Varying a nanobody against a YdhG-like domain protein

A tryptophan in a loop of the target, a YdhG-like domain-containing protein from Gammaproteobacteria, was the most distinctive residue of the site: all three binding loops (CDRs) of the starting nanobody touched it. The structures and outcomes here were all model predictions, so experiments might show something different.

Target sequence: MTSKKFNSVEDYLSSLDSKQGNTLRDVIDVILKNFPDLDCKLSWNVPQICRGSDYVFGVSALKNHLALAPWSAKVVEDFKARLESEGYIVKKNLFQIPNDWKIDEKLLTDLVTARIAELD

Starting nanobody: EVQLVESGGGLVQPGGSLRLSCAASGFTIDLTPISWVRQAPGKGLEWVATILVFIGYIDYVDSVKGRFTISRDNAKKSLYLQMNSLRAEDTAVYYCARLSLNTREIEYRGQGTLVTVSS

Backbone model:
Amino acid sequence: MTSKKFNSVEDYLSSLDSKQGNTLRDVIDVILKNFPDLDCKLSWNVPQICRGSDYVFGVSALKNHLALAPWSAKVVEDFKARLESEGYIVKKNLFQIPNDWKIDEKLLTDLVTARIAELD
Amino acid sequence: EVQLVESGGGLVQPGGSLRLSCAASGFTIDLTPISWVRQAPGKGLEWVATILVFIGYIDYVDSVKGRFTISRDNAKKSLYLQMNSLRAEDTAVYYCARLSLNTREIEYRGQGTLVTVSS
Repeated sequence: MTSKKFNSVEDYLSSLDSKQGNTLRDVIDVILKNFPDLDCKLSWNVPQICRGSDYVFGVSALKNHLALAPWSAKVVEDFKARLESEGYIVKKNLFQIPNDWKIDEKLLTDLVTARIAELD
Repeated sequence: EVQLVESGGGLVQPGGSLRLSCAASGFTIDLTPISWVRQAPGKGLEWVATILVFIGYIDYVDSVKGRFTISRDNAKKSLYLQMNSLRAEDTAVYYCARLSLNTREIEYRGQGTLVTVSS
């Protein structure tokens, strides 16, 4: 875990290795394009996609991979079989993607849709 | 009902160690920021450490860095504060507190557990 405090989403993304930064930027851009009511902000020192005060989807970079977190252990559990069948490492609250992940737009859309359904 | 119950306090000599526990019920501990805060006799509330397990966030007040470690037991719905190299200045009632994600204000806390560091 980094001890550096960031001032913005772009400050965070620019601090990363270029593959990691570009991949996370693309993840954020795809989600915001498909869900225009959401915003991305820096909160708890990493990028967070929110609907107002509701946390929807978080992203972060670790040493050797990236983490995608739909802010729901239940959403992760519901997607676990699909994610594992596609080769992802799935944790209780998140799953891991490689630093140069080819963006799976349908997966991101399905995850965010499921999380938004919990909020409604 | 949201409940936080602190335990593990006691009397210890300077340089000693204690491990505080926080048992949580009525909410998913991983999805909310949880802090240890403390209140020395006659003083205000001081923030000590925060963990947000969901995203791997951990931070400490400067005076305890390197001495205190906040952690979480995945199998038990508990948080811990390992306190090493204790000093007289660490004497306080320690509270485990659930914070708001958005405002970082305390939403709930327990009754506290007393730590006394004295010769």

That tryptophan was Trp44, with each chain numbered sequentially rather than by an antibody scheme. Every round altered the incumbent, the best nanobody so far, and was judged against it.

Round 1 changed threonine 28 to aspartate in CDR1, and the variant was predicted to bind more tightly. The threonine had made no lasting contact, whereas the aspartate formed a salt bridge with target Lys92, already a partner of binder Asp30. More negative charge beside this lysine probably explained the gain, and Asp28 was kept.

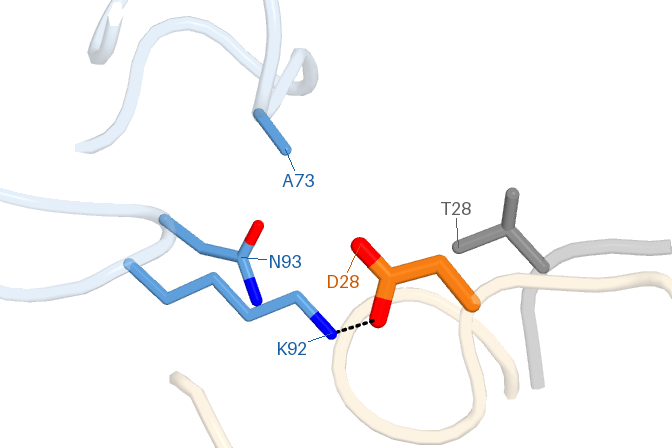
Threonine 28 (gray) to aspartate (orange), with target Ala73, Lys92 and Asn93 in blue. In every panel, a dashed line is a polar contact in that particular model; the text counts only contacts that most of the models share.

Round 2, glycine 56 to phenylalanine in CDR2, was predicted to be advantageous. Glycine had no stable partner, but the new ring lay against target Leu62 and Leu94, presumably burying hydrophobic surface that had gone unused. This variant became the incumbent.

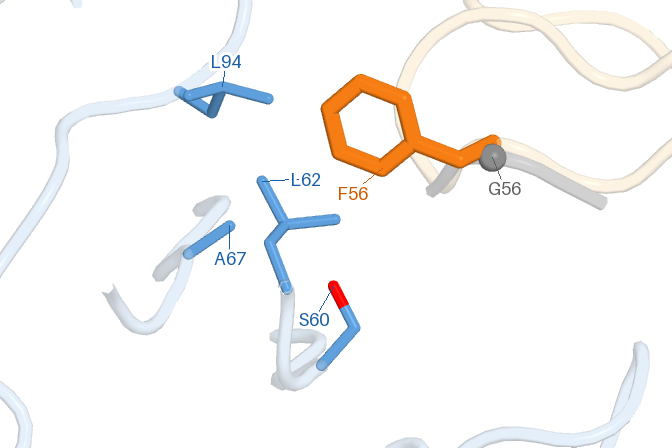
Glycine 56 to phenylalanine, with target Ser60, Leu62, Ala67 and Leu94.

Round 3 combined threonine 50 to isoleucine with phenylalanine 54 to isoleucine, both in CDR2, and tighter binding was predicted. Position 50 still met target Trp44, and position 54 still met target Ala69, Trp71 and Asn93. Nearby, binder Leu52, Phe56 and Ile58 gained contact with target Trp71, Ala67 and Met1, respectively, while the binder's framework Arg72 no longer sat near the similarly charged target Lys92. Closer fit and less repulsion may both have helped, but neither substitution could be credited alone. Both were carried forward.

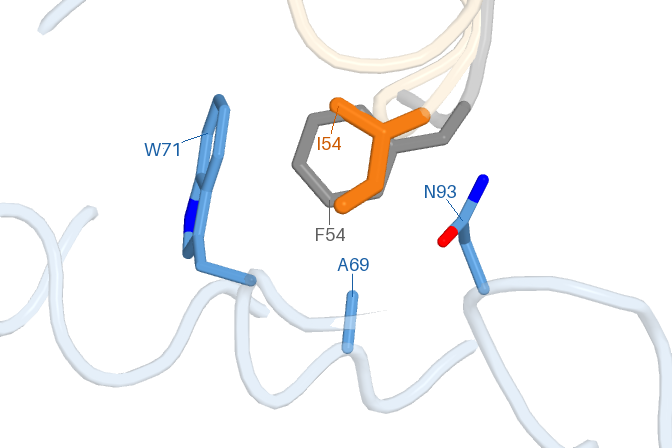
Phenylalanine 54 to isoleucine, with target Ala69, Trp71 and Asn93.

Round 4 took isoleucine 54 to methionine and was predicted to be damaging. Methionine reached the same target residues, Ala69, Trp71 and Asn93, but binder Arg72 was again close to target Lys92. That repulsion, or the cost of ordering a more flexible side chain, may have been responsible. Ile54 stayed.

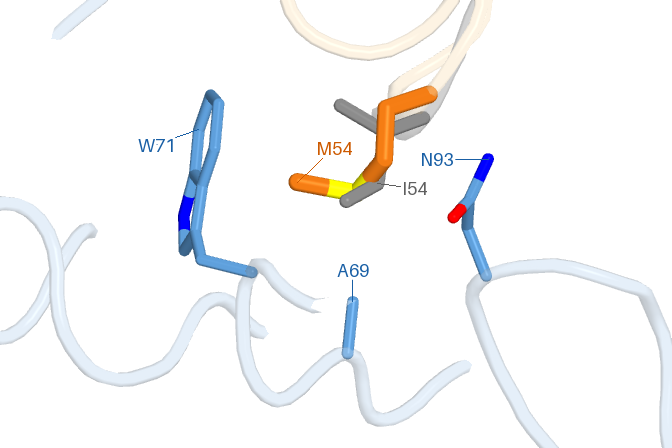
Isoleucine 54 to methionine, with target Ala69, Trp71 and Asn93.

In round 5, leucine 101 to glycine in CDR3 gave a variant predicted to bind far more weakly. Leucine had nestled among target Trp44, Tyr55 and Trp71 while its backbone hydrogen-bonded to Trp44. Glycine kept that bond and added one to target Tyr55, but lost all the packing, which the extra bond apparently could not replace. The incumbent stood.

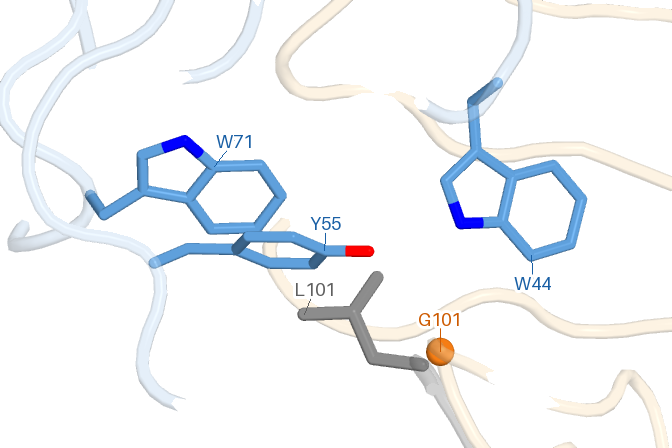
Leucine 101 to glycine, with target Trp44, Tyr55 and Trp71.

Round 6 changed arginine 104 to phenylalanine in CDR3, and the prediction was weaker binding. Both side chains rested against target Trp44, so the contacts did not explain the difference. A positive charge can interact favorably with an aromatic face, which was one possible advantage of the arginine. It was retained.

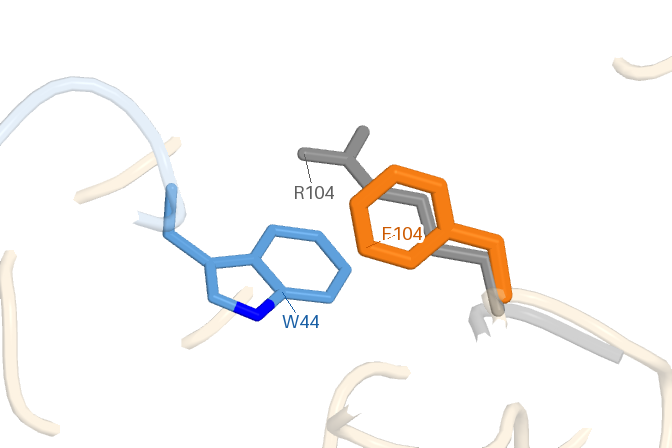
Arginine 104 to phenylalanine, with target Trp44.

Round 7, leucine 101 to asparagine, was predicted to be damaging. Asparagine made backbone hydrogen bonds to target Trp44 and Tyr55 and still leaned on the tyrosine, but no longer fitted against either tryptophan. Binder Ile58 also lost target Met1. A short polar side chain seemed a poor match for this aromatic cluster, though less costly than glycine. Leu101 remained.

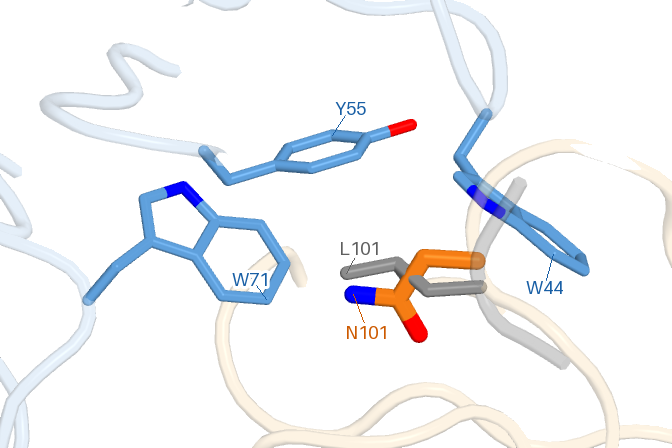
Leucine 101 to asparagine, with target Trp44, Tyr55 and Trp71.

With tyrosine 57 to asparagine in CDR2, the round 8 variant was predicted to bind more weakly. The tyrosine had covered target Trp44 and Asn45, whereas asparagine offered only a hydrogen bond to the Trp44 backbone. Binder Asn102 also lost its packing against target Ser53. The broad ring was probably worth more than the new bond, and it stayed.

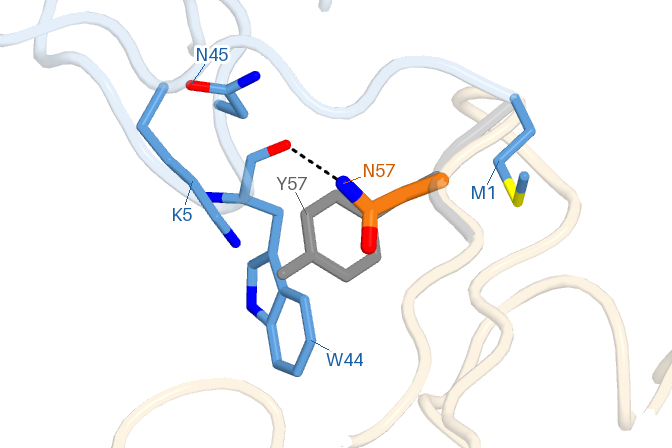
Tyrosine 57 to asparagine, with target Met1, Lys5, Trp44 and Asn45.

Round 9 changed isoleucine 55 to serine in CDR2 and was predicted to be advantageous. Isoleucine had touched target Trp44 and Val46. Serine instead hydrogen-bonded to Gln48 on a target strand, and neighboring binder Phe56 gained contact with target Ser60. The benefit could have come from the bond or from the room left by a smaller side chain. Ser55 joined the incumbent.

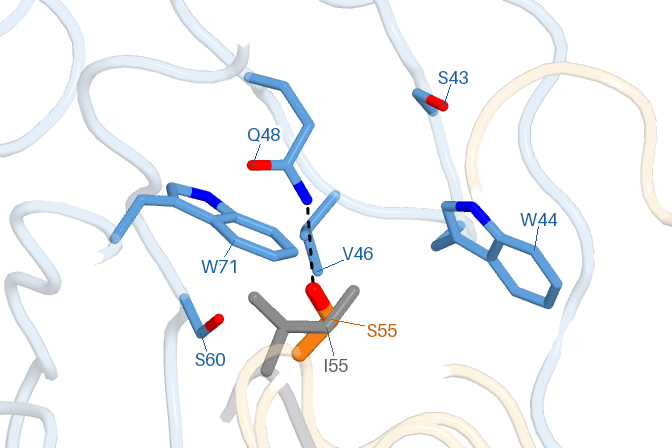
Isoleucine 55 to serine, with target Trp44, Val46, Gln48 and Ser60.

Round 10, leucine 31 to valine in CDR1, was predicted to be tolerated, with binding about the same. The shorter side chain kept target Trp71 but lost Asn93, while binder Tyr57 and Asp59 settled against target Lys5. These changes were either minor or offset one another, and valine was not adopted.

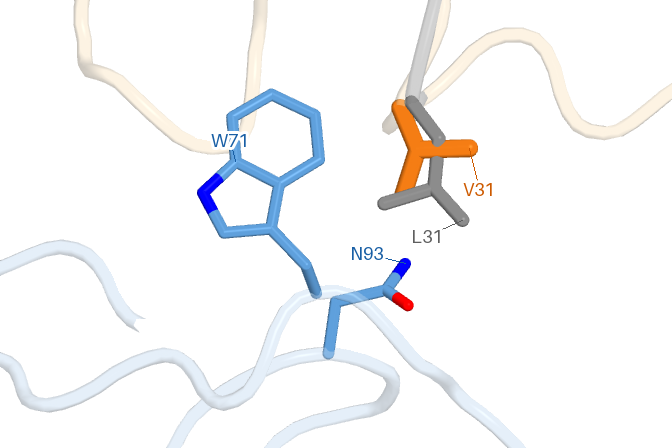
Leucine 31 to valine, with target Trp71 and Asn93.

Round 11 tried leucine 31 to serine, which left predicted binding essentially unchanged. Serine also kept target Trp71 and lost Asn93, this time with no gains elsewhere. The position therefore seemed not to need a large hydrophobic side chain, although the incumbent kept its leucine.

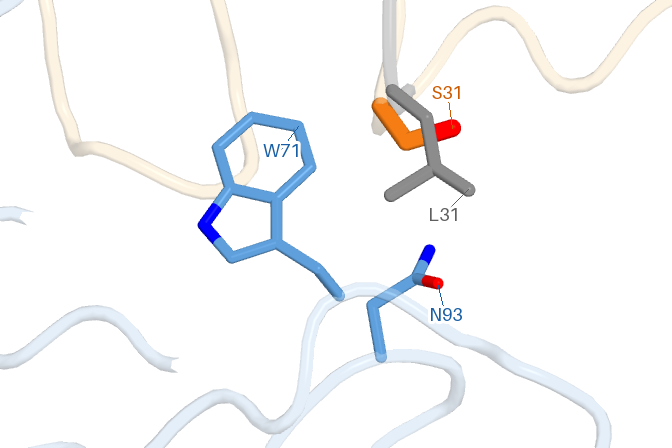
Leucine 31 to serine, with target Trp71 and Asn93.

In round 12, phenylalanine 56 to tyrosine was predicted to be tolerated. Either ring spanned target Ser60, Leu62, Ala67 and Leu94, suggesting that the added hydroxyl neither helped nor interfered. Phe56 was retained.

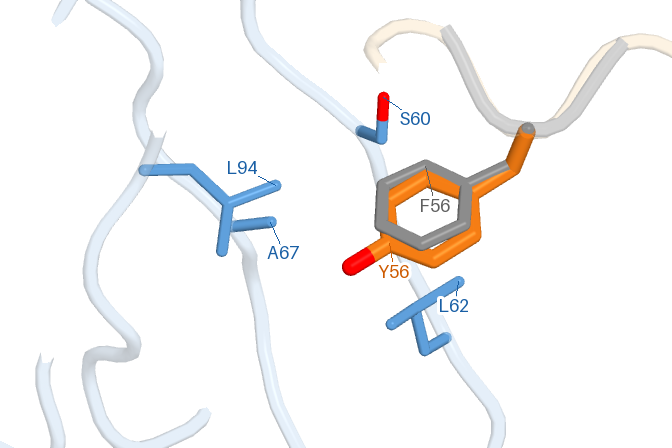
Phenylalanine 56 to tyrosine, with target Ser60, Leu62, Ala67 and Leu94.

Round 13 changed proline 33 to leucine in CDR1, and the nanobody was predicted to bind more weakly. Leucine touched target Trp44 as proline had, but that tryptophan lost its contact with binder Ile50 and its hydrogen bond to the backbone of binder Leu101. The compact, rigid proline probably let these neighbors fit around it, and was kept.

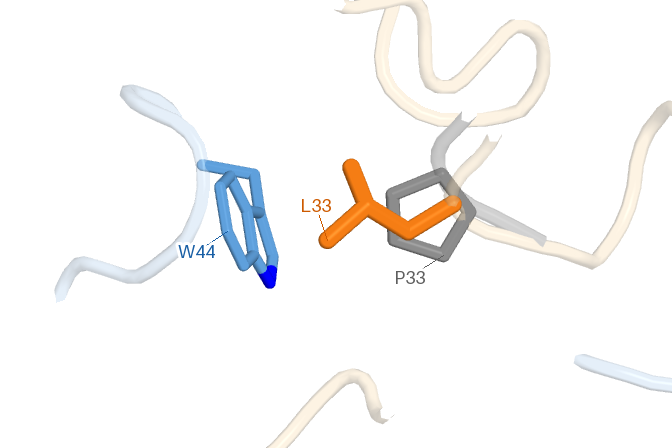
Proline 33 to leucine, with target Trp44.

Round 14 paired serine 55 to alanine with leucine 101 to lysine, and together they were predicted to be tolerated. Alanine lost the hydrogen bond to target Gln48, only grazing that residue and target Trp44, Val46 and Ser60. Lysine gave up packing against target Trp44 but lay along Tyr55 and Trp71, with backbone hydrogen bonds to Trp44 and Tyr55. The salt bridge from binder Asp30 to target Lys92 also disappeared.

Lysine's long hydrocarbon stem may have stood in for leucine as glycine and asparagine could not, and small size may have sufficed at position 55. Neither substitution was tested alone, however, so opposing effects could have cancelled. Neither was carried forward.

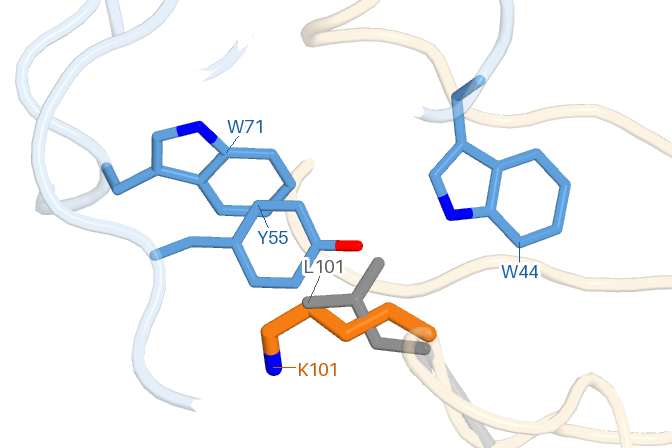
Leucine 101 to lysine, with target Trp44, Tyr55 and Trp71.

Round 15, phenylalanine 56 to leucine, was predicted to be damaging. Of the target patch that the ring had covered, leucine reached only Leu62. Binder Ser55 switched its hydrogen bond from target Gln48 to the Trp44 backbone, and binder Asp30 and Ile54 lost target Lys92 and Asn93, respectively. New contacts from binder Asp28 to target Asn93 and from binder Tyr57 to target Lys5 evidently did not compensate. The patch seemed to need aromatic breadth as well as hydrophobicity, and Phe56 stayed.

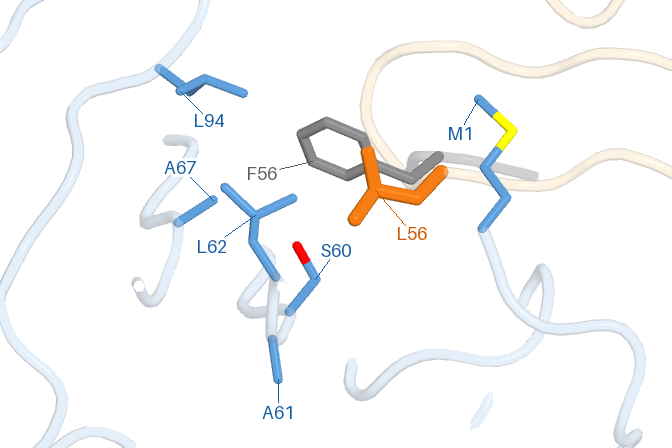
Phenylalanine 56 to leucine, with target Ser60, Leu62, Ala67 and Leu94.

Round 16 took tyrosine 57 to valine, and weaker binding was predicted. Valine still touched target Trp44 but, like asparagine earlier, missed target Asn45. This suggested that the tyrosine's reach across both loop residues mattered, and the incumbent was unchanged.

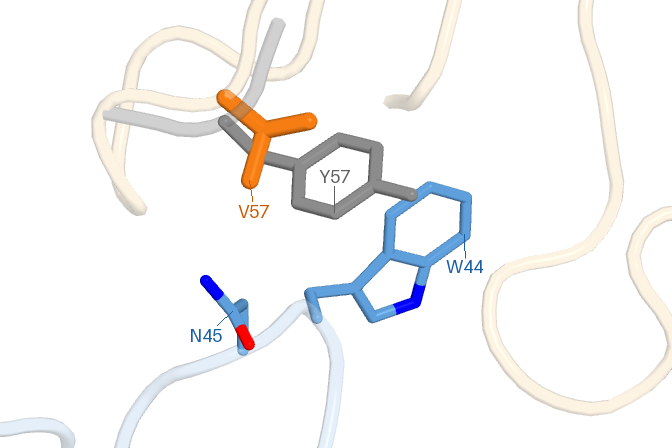
Tyrosine 57 to valine, with target Trp44 and Asn45.

In round 17, isoleucine 50 to methionine was predicted to be tolerated, with no clear gain. Both residues sat against target Trp44, which apparently accepted either hydrophobic shape here. Ile50 remained.

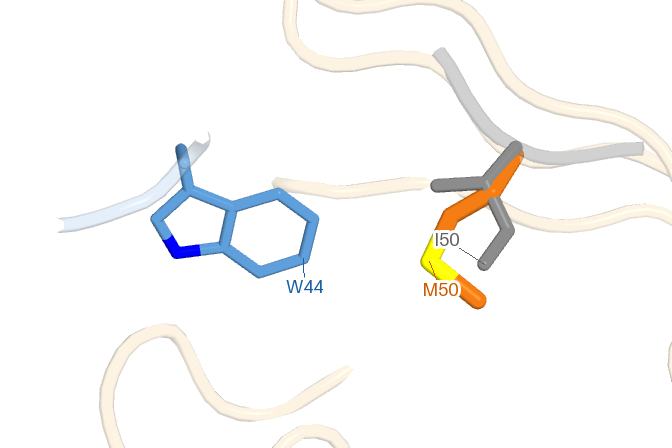
Isoleucine 50 to methionine, with target Trp44.

The best design overall was the incumbent from round 9, carrying Asp28, Ile50, Ile54, Ser55 and Phe56. It was predicted to bind far more tightly than the starting nanobody, and its interface was modelled with confidence.

Final nanobody: EVQLVESGGGLVQPGGSLRLSCAASGFDIDLTPISWVRQAPGKGLEWVAIILVISFYIDYVDSVKGRFTISRDNAKKSLYLQMNSLRAEDTAVYYCARLSLNTREIEYRGQGTLVTVSS

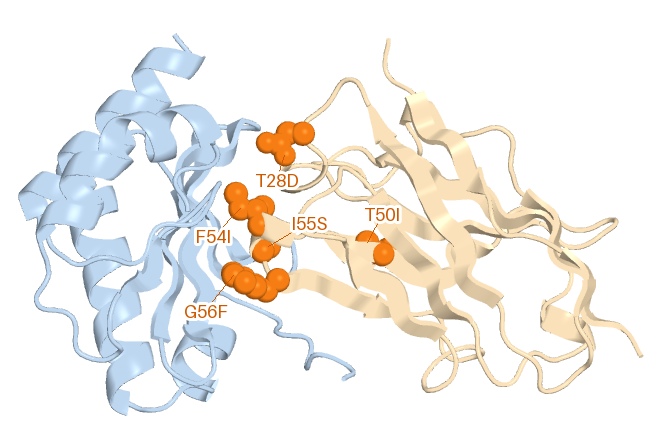
The final complex, with the target pale blue, the nanobody pale orange and side chains that differ from the start as orange spheres.

The predictions favored a binder that enclosed target Trp44, using Pro33, Tyr57, Arg104 and a hydrophobic residue at 50, with enough hydrocarbon at binder position 101 to reach target Tyr55 and Trp71. They also favored an aromatic ring at binder position 56 over the patch around target Leu62, isoleucine at 54, a small residue such as serine at 55, and aspartate at 28 beside target Lys92. Binder position 31 was permissive. The changes to avoid in the binder were glycine or a short polar residue at 101, loss of the rings at 56 or 57, leucine at 33, methionine at 54, phenylalanine at 104 and, probably, positive charge near target Lys92.